# Side-chain swaps in a nanobody against a MIP18 family-like protein

The site poses a problem of mixed chemistry: a binder must cover nonpolar side chains on helices and a loop while accommodating the polar and charged groups among them. The target is a MIP18 family-like domain-containing protein from the Bacteroidota/Chlorobiota group, and the binder is a 121-residue nanobody. All structures and binding changes described here are computational predictions, not experimental observations.

Target sequence: MAKIDQLNETEQDILEIIKTVPDPEVSVNIVDLGLIYEVDHNEEDKQIHVIMTLSARGCPVGDTILQHVQTVVSNMYPGFHVDVDLVWEPQWTPELITEDGRAQLDGGF

Starting nanobody: EVQLVESGGRLVRTGGSLRLSCAASGFTFNNVTMGWFRQAPGKEREVVAAILVSSGPTWHADFVKGRFTISRDNAKNTVYLQMNSLKPEDTAVYYCAAEDLGSSPDGYTYWGQGTQVTVSS

Numbering is sequential along each chain and follows no antibody scheme. Every swap is made in the nanobody, and each mutant is compared with the template, the best design so far.

At the start, nanobody N31 in CDR1 rests on target T20. In CDR2, A50 meets target M76, L52 covers I17 and T20, P57 lies against D13 and I17, and W59 against Y77 and P78. L101 in CDR3 contacts target T20, V72 and H68. From the framework, V47 touches target P78, while D62 and K65 form salt bridges with target K46 and E43, respectively.

## E99F

E99 in CDR3 only grazes target N75. With phenylalanine in its place, predicted binding is essentially unchanged, and the template stays. The ring lies on target T71 and V72, but the nanobody adopts a different pose, which may offset any gain from the added packing.

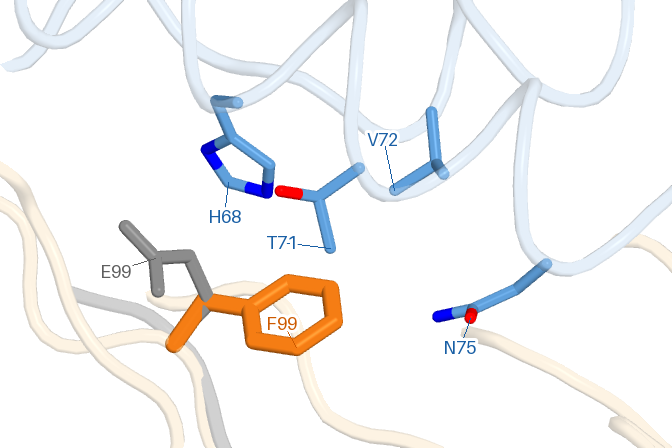
E99F with target H68, T71, V72 and N75, the old binder laid onto the new pose; in close-ups the old side chain is gray, the new one orange and target residues blue. These views use one predicted model apiece and draw its polar contacts as dashes; some don't hold up in repeat predictions, and the text doesn't count them.

## T58F

This swap replaces a CDR2 threonine that brushes target M76. It is predicted to be harmful and is dropped. F58 makes no more of M76 than threonine does, so the ring probably adds bulk without burying useful surface.

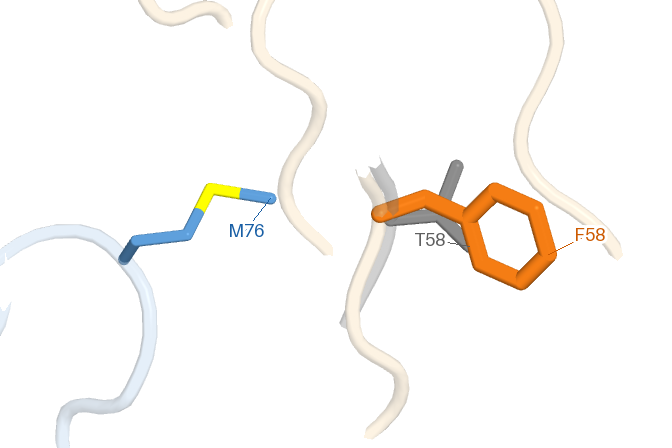
T58F beside target M76.

## P57I

Isoleucine replaces the CDR2 proline lying against target D13 and I17. The swap is predicted to be neutral and is not kept. I57 retains both contacts and adds target E16, while nanobody T33 gains target N75 and M76, and L52 also reaches M76. A broader set of contacts evidently need not be a better one.

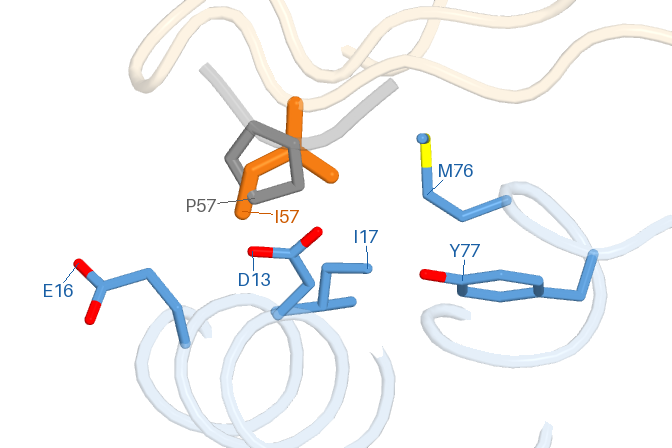
P57I with target D13, E16, I17, M76 and Y77.

## V53L

V53 in CDR2, which has no persistent target contact, becomes leucine. Predicted binding is greatly reduced, so valine stays. The mutant cannot be placed reliably on the target. Valine may support the loop's shape from within, next to the contact residue L52.

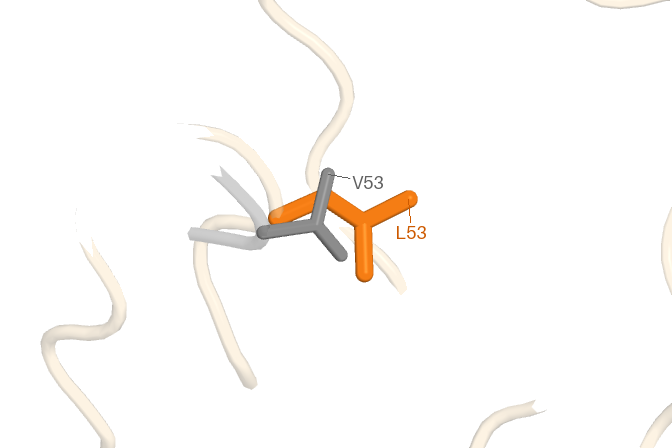
V53L, with no target residue near enough to draw.

## T33I

T33 in CDR1, in marginal contact with target M76, becomes isoleucine. Predicted binding is improved, and this mutant becomes the template. I33 packs against M76, although nanobody P57 loses target I17. Isoleucine keeps threonine's β-branching but has no hydroxyl, which probably suits the nonpolar methionine.

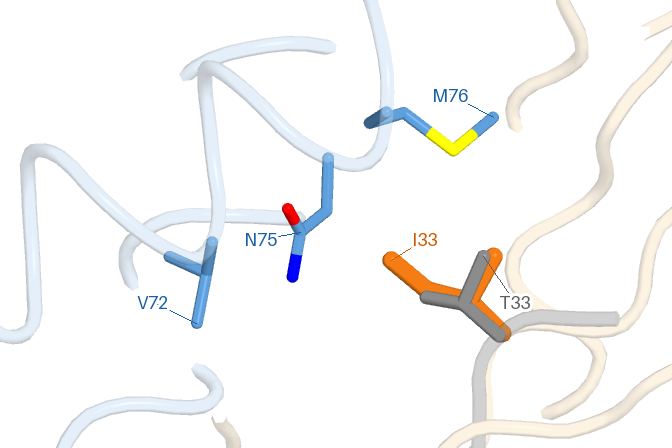
T33I with target V72, N75 and M76.

## S55M

Methionine replaces S55, a CDR2 residue that skims target E16. The swap is predicted to be strongly deleterious and is discarded. No dependable pose emerges, so contacts offer no explanation, though a long nonpolar chain may fit poorly in a loop beside a carboxylate.

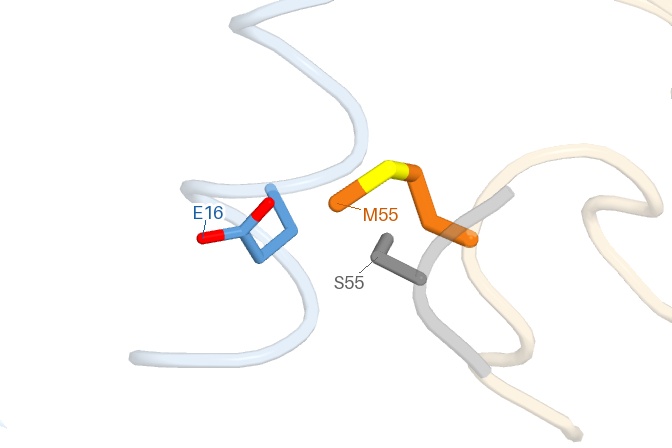
S55M beside target E16.

## L52R

L52 in CDR2 covers target I17 and T20. With arginine here, predicted binding is sharply reduced, and leucine is retained. The mutant's placement is uncertain. A likely cause is the cost of burying a charge against a largely nonpolar patch of helix.

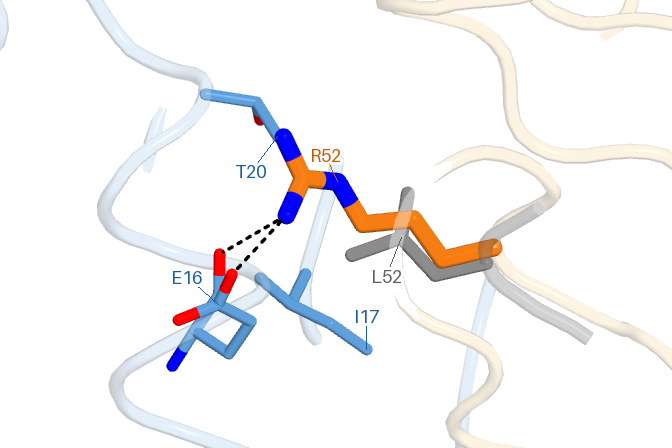
L52R with target E16, I17 and T20.

## E99F on the T33I template

Phenylalanine again replaces E99, which still makes only glancing contact with target N75. This time the swap is predicted to be beneficial, and the template becomes T33I+E99F. F99 rests on target T71 and N75. Nanobody N31 leaves target T20, and K65 approaches the like-charged target K46. The contrast with the earlier E99F mutant suggests that I33 helps hold a pose in which the ring packs usefully.

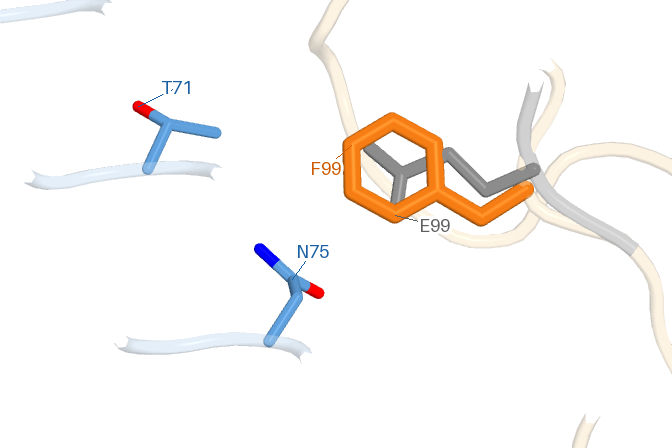
E99F with target T71 and N75.

## P57I on the T33I+E99F template

P57, now resting only on target D13, is again changed to isoleucine. Predicted binding is about unchanged, and proline stays. I57 reaches target D13, E16 and I17, and nanobody K65 moves away from target K46. These apparent gains may be balanced by the loss of proline's rigidity.

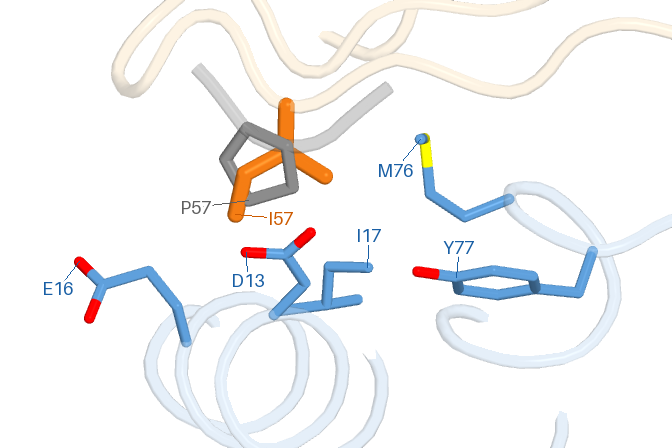
P57I among target D13, E16, I17, M76 and Y77.

## S55G

This swap removes the serine side chain at the fringe of target E16. Predicted binding is reduced, so the template stands. G55 has no lasting target contact, although nanobody P57 picks up E16. Glycine may loosen CDR2; together with S55M, this suggests a preference for a small polar side chain.

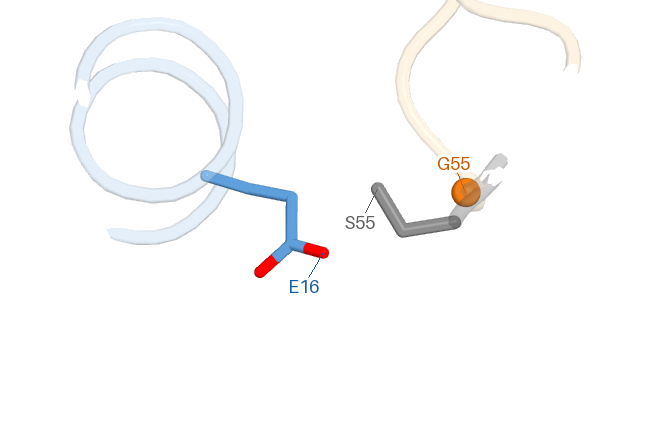
S55G beside target E16.

## P105G

P105 in CDR3, which leans on target H68, becomes glycine. The swap is predicted to be helpful, making T33I+E99F+P105G the template. G105 merely brushes target T71, but nanobody I33 gains target N75, and the L101 backbone forms a hydrogen bond to H68, as it does in the starting design. Nanobody W59 loses a contact with target M76, and K65 is no longer near target K46. Removing the proline ring plausibly lets CDR3 settle better against the helix.

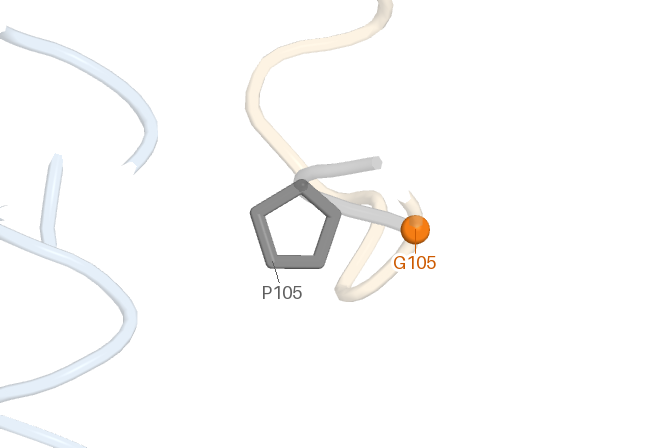
P105G, with the old binder laid onto the new pose and no target residue near enough to draw.

## P57N

Asparagine replaces the proline resting on target D13. Predicted binding is greatly reduced, and the swap is rejected. N57 hydrogen-bonds to D13, and nanobody Y108 gains target N75. A hydrogen bond that competes with water may be poor compensation for proline's packing and backbone restraint.

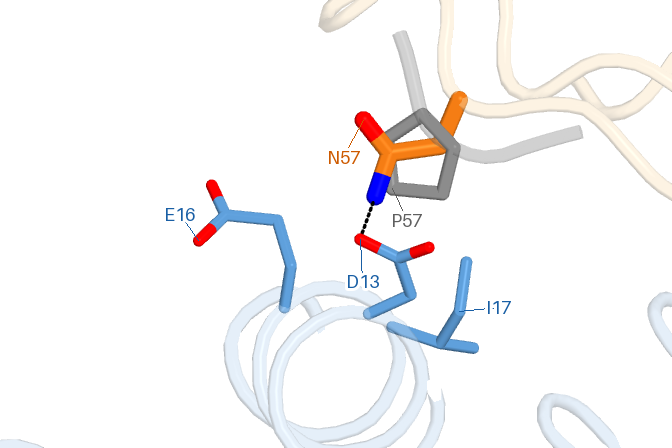
P57N with target D13, E16 and I17.

## L101Y

L101 in CDR3 sits against target T20 and V72, with its backbone hydrogen-bonded to target H68. A swap to tyrosine is predicted to be harmless, but is not carried forward. Of those contacts, Y101 keeps only T20. Nanobody P57 gains target I17 and W59 gains target M76, while I33 loses target N75, so gains in CDR2 may balance the losses.

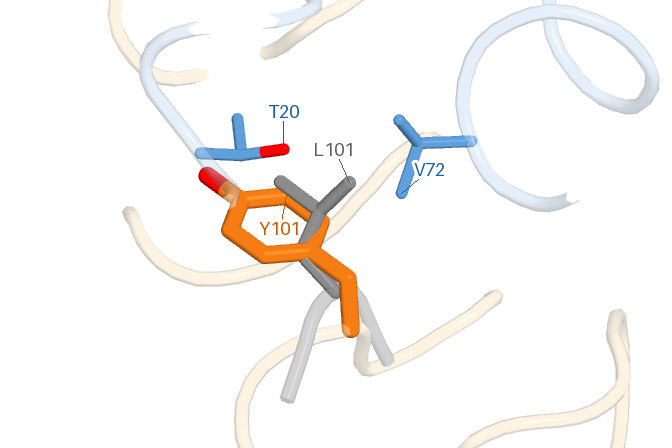
L101Y with target T20 and V72.

## L101F

The same leucine, spanning target T20 and V72, now becomes phenylalanine. This is predicted to be very harmful, and L101 remains. F101 touches both residues but lacks the backbone hydrogen bond to target H68. Nanobody N31 gains target T20, and W59 gains target M76. Because tyrosine is also aromatic and also loses the bond, neither feature alone explains the result.

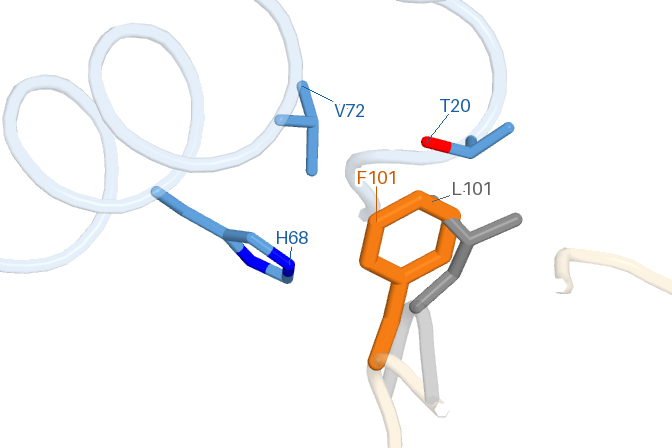
L101F with target T20, H68 and V72.

## L101M

Methionine takes the place of L101, the partner of target T20, V72 and H68. Predicted binding is reduced, and the template is kept. M101 preserves the packing and the backbone hydrogen bond, while nanobody N31 gains target T20 and K65 nears target K46. That repulsion, or the cost of ordering a flexible side chain, may contribute.

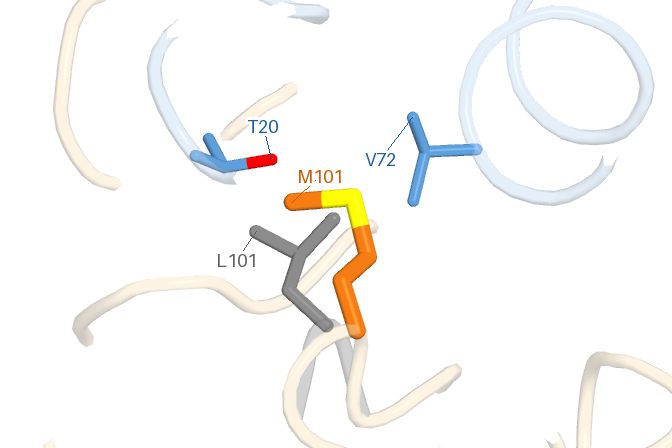
L101M with target T20 and V72.

## F99S

Serine replaces the CDR3 ring lying on target T71 and N75. The swap is predicted to be highly deleterious, so F99 stays. S99 hydrogen-bonds to N75, and nanobody N31 gains target T20. With both serine and glutamate inferior to phenylalanine when I33 is present, broad packing seems more valuable here than polarity.

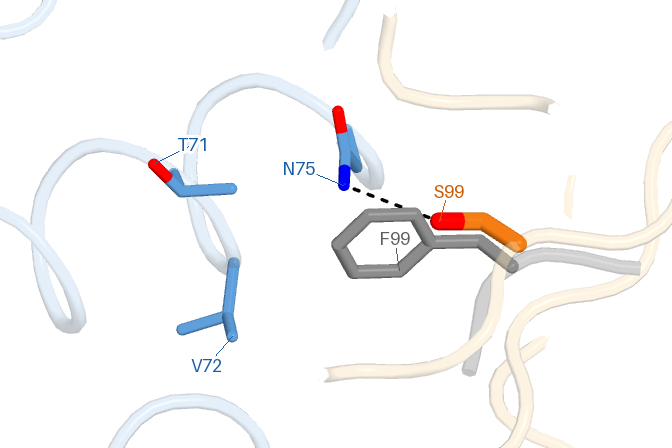
F99S with target T71, V72 and N75.

## T109D

T109 in CDR3 makes no consistent contact with the target. With aspartate, predicted binding is effectively unchanged, and the template keeps threonine. D109 also stays clear of the target, so its charge is probably accommodated by solvent.

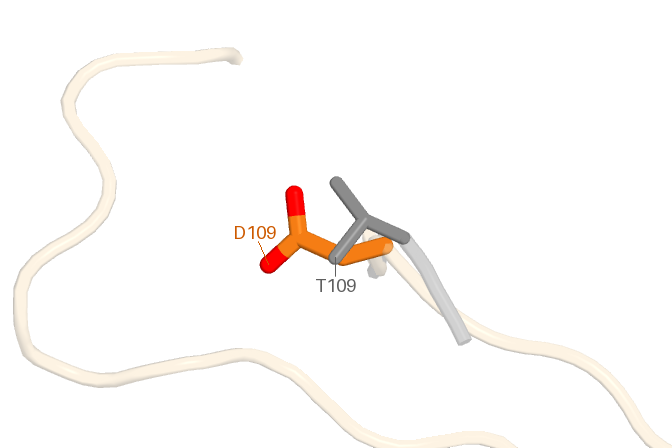
T109D, with no target residue near enough to draw.

## I33T

I33, packed against target N75 and M76, reverts to threonine. Predicted binding is strongly reduced, and isoleucine is retained. The nanobody shifts to another pose, where T33 touches target V72 and hydrogen-bonds to target H68 and the backbone of T20. This supports the inference that nonpolar packing at position 33 helps set the binder's orientation.

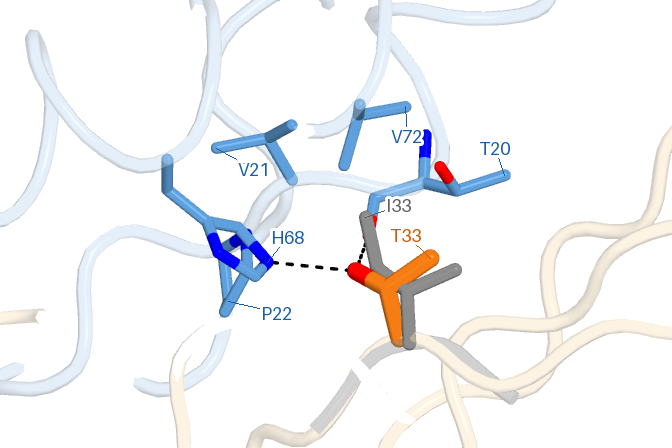
I33T with target T20, V21, P22, H68 and V72, the old binder laid onto the new pose.

## P57L

Leucine replaces P57, whose target contact is D13. The swap is predicted to be severely deleterious and is not adopted. L57 touches target D13 and I17, but the salt bridge between nanobody K65 and target E43 is lost. Proline and β-branched isoleucine may restrain the loop in a way that leucine and asparagine cannot, although the isoleucine mutants use earlier templates.

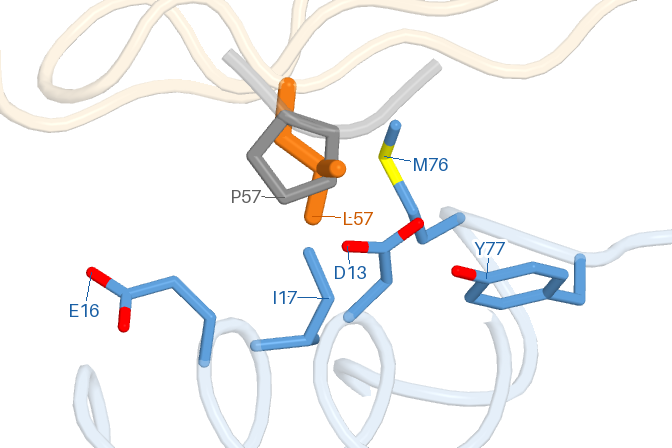
P57L with target D13, E16, I17, M76 and Y77.

## T33I+E99F+P105G

The best design in the series carries T33I+E99F+P105G. Its predicted binding is greatly improved over the start, and its interface is modelled with confidence.

Final nanobody: EVQLVESGGRLVRTGGSLRLSCAASGFTFNNVIMGWFRQAPGKEREVVAAILVSSGPTWHADFVKGRFTISRDNAKNTVYLQMNSLKPEDTAVYYCAAFDLGSSGDGYTYWGQGTQVTVSS

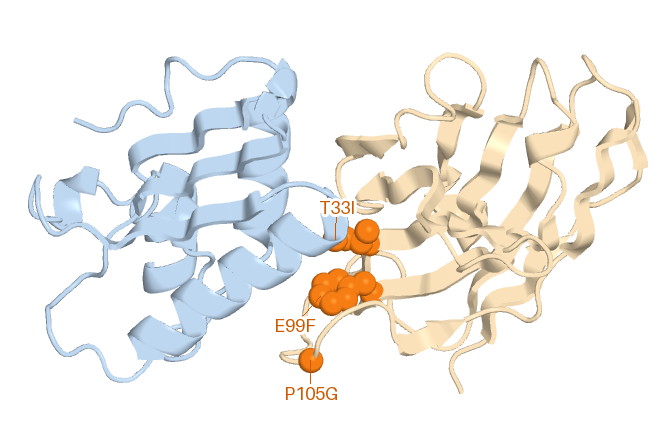
The final complex, with the target pale blue, the binder pale orange and side chains that differ from the start as orange spheres.

The predictions favor nonpolar packing across the target's helices: binder I33 on target N75 and M76, F99 on T71 and N75, L52 on I17 and T20, and L101 on T20 and V72. The ring at 99 helps only in designs that contain I33. Glycine is preferred to proline at binder position 105, perhaps because it eases the hydrogen bond from the L101 backbone to target H68.

Around this core, binder A50 meets target M76, W59 covers Y77 and P78, and V47 also touches P78. Binder K65 pairs with target E43, and D62 with target K46 despite lying near E43. These positions are not varied, so their individual worth is unknown.

In CDR2, the predictions favor valine at 53, serine at 55, threonine at 58 and proline at 57, where isoleucine is tolerated. They disfavor arginine at 52, methionine or phenylalanine at 101 (although tyrosine is neutral), and trading packing for hydrogen bonds at 33, 57 or 99. Larger side chains at 53, 55 and 58 are also predicted to be harmful, even though these binder positions have little or no contact with the target.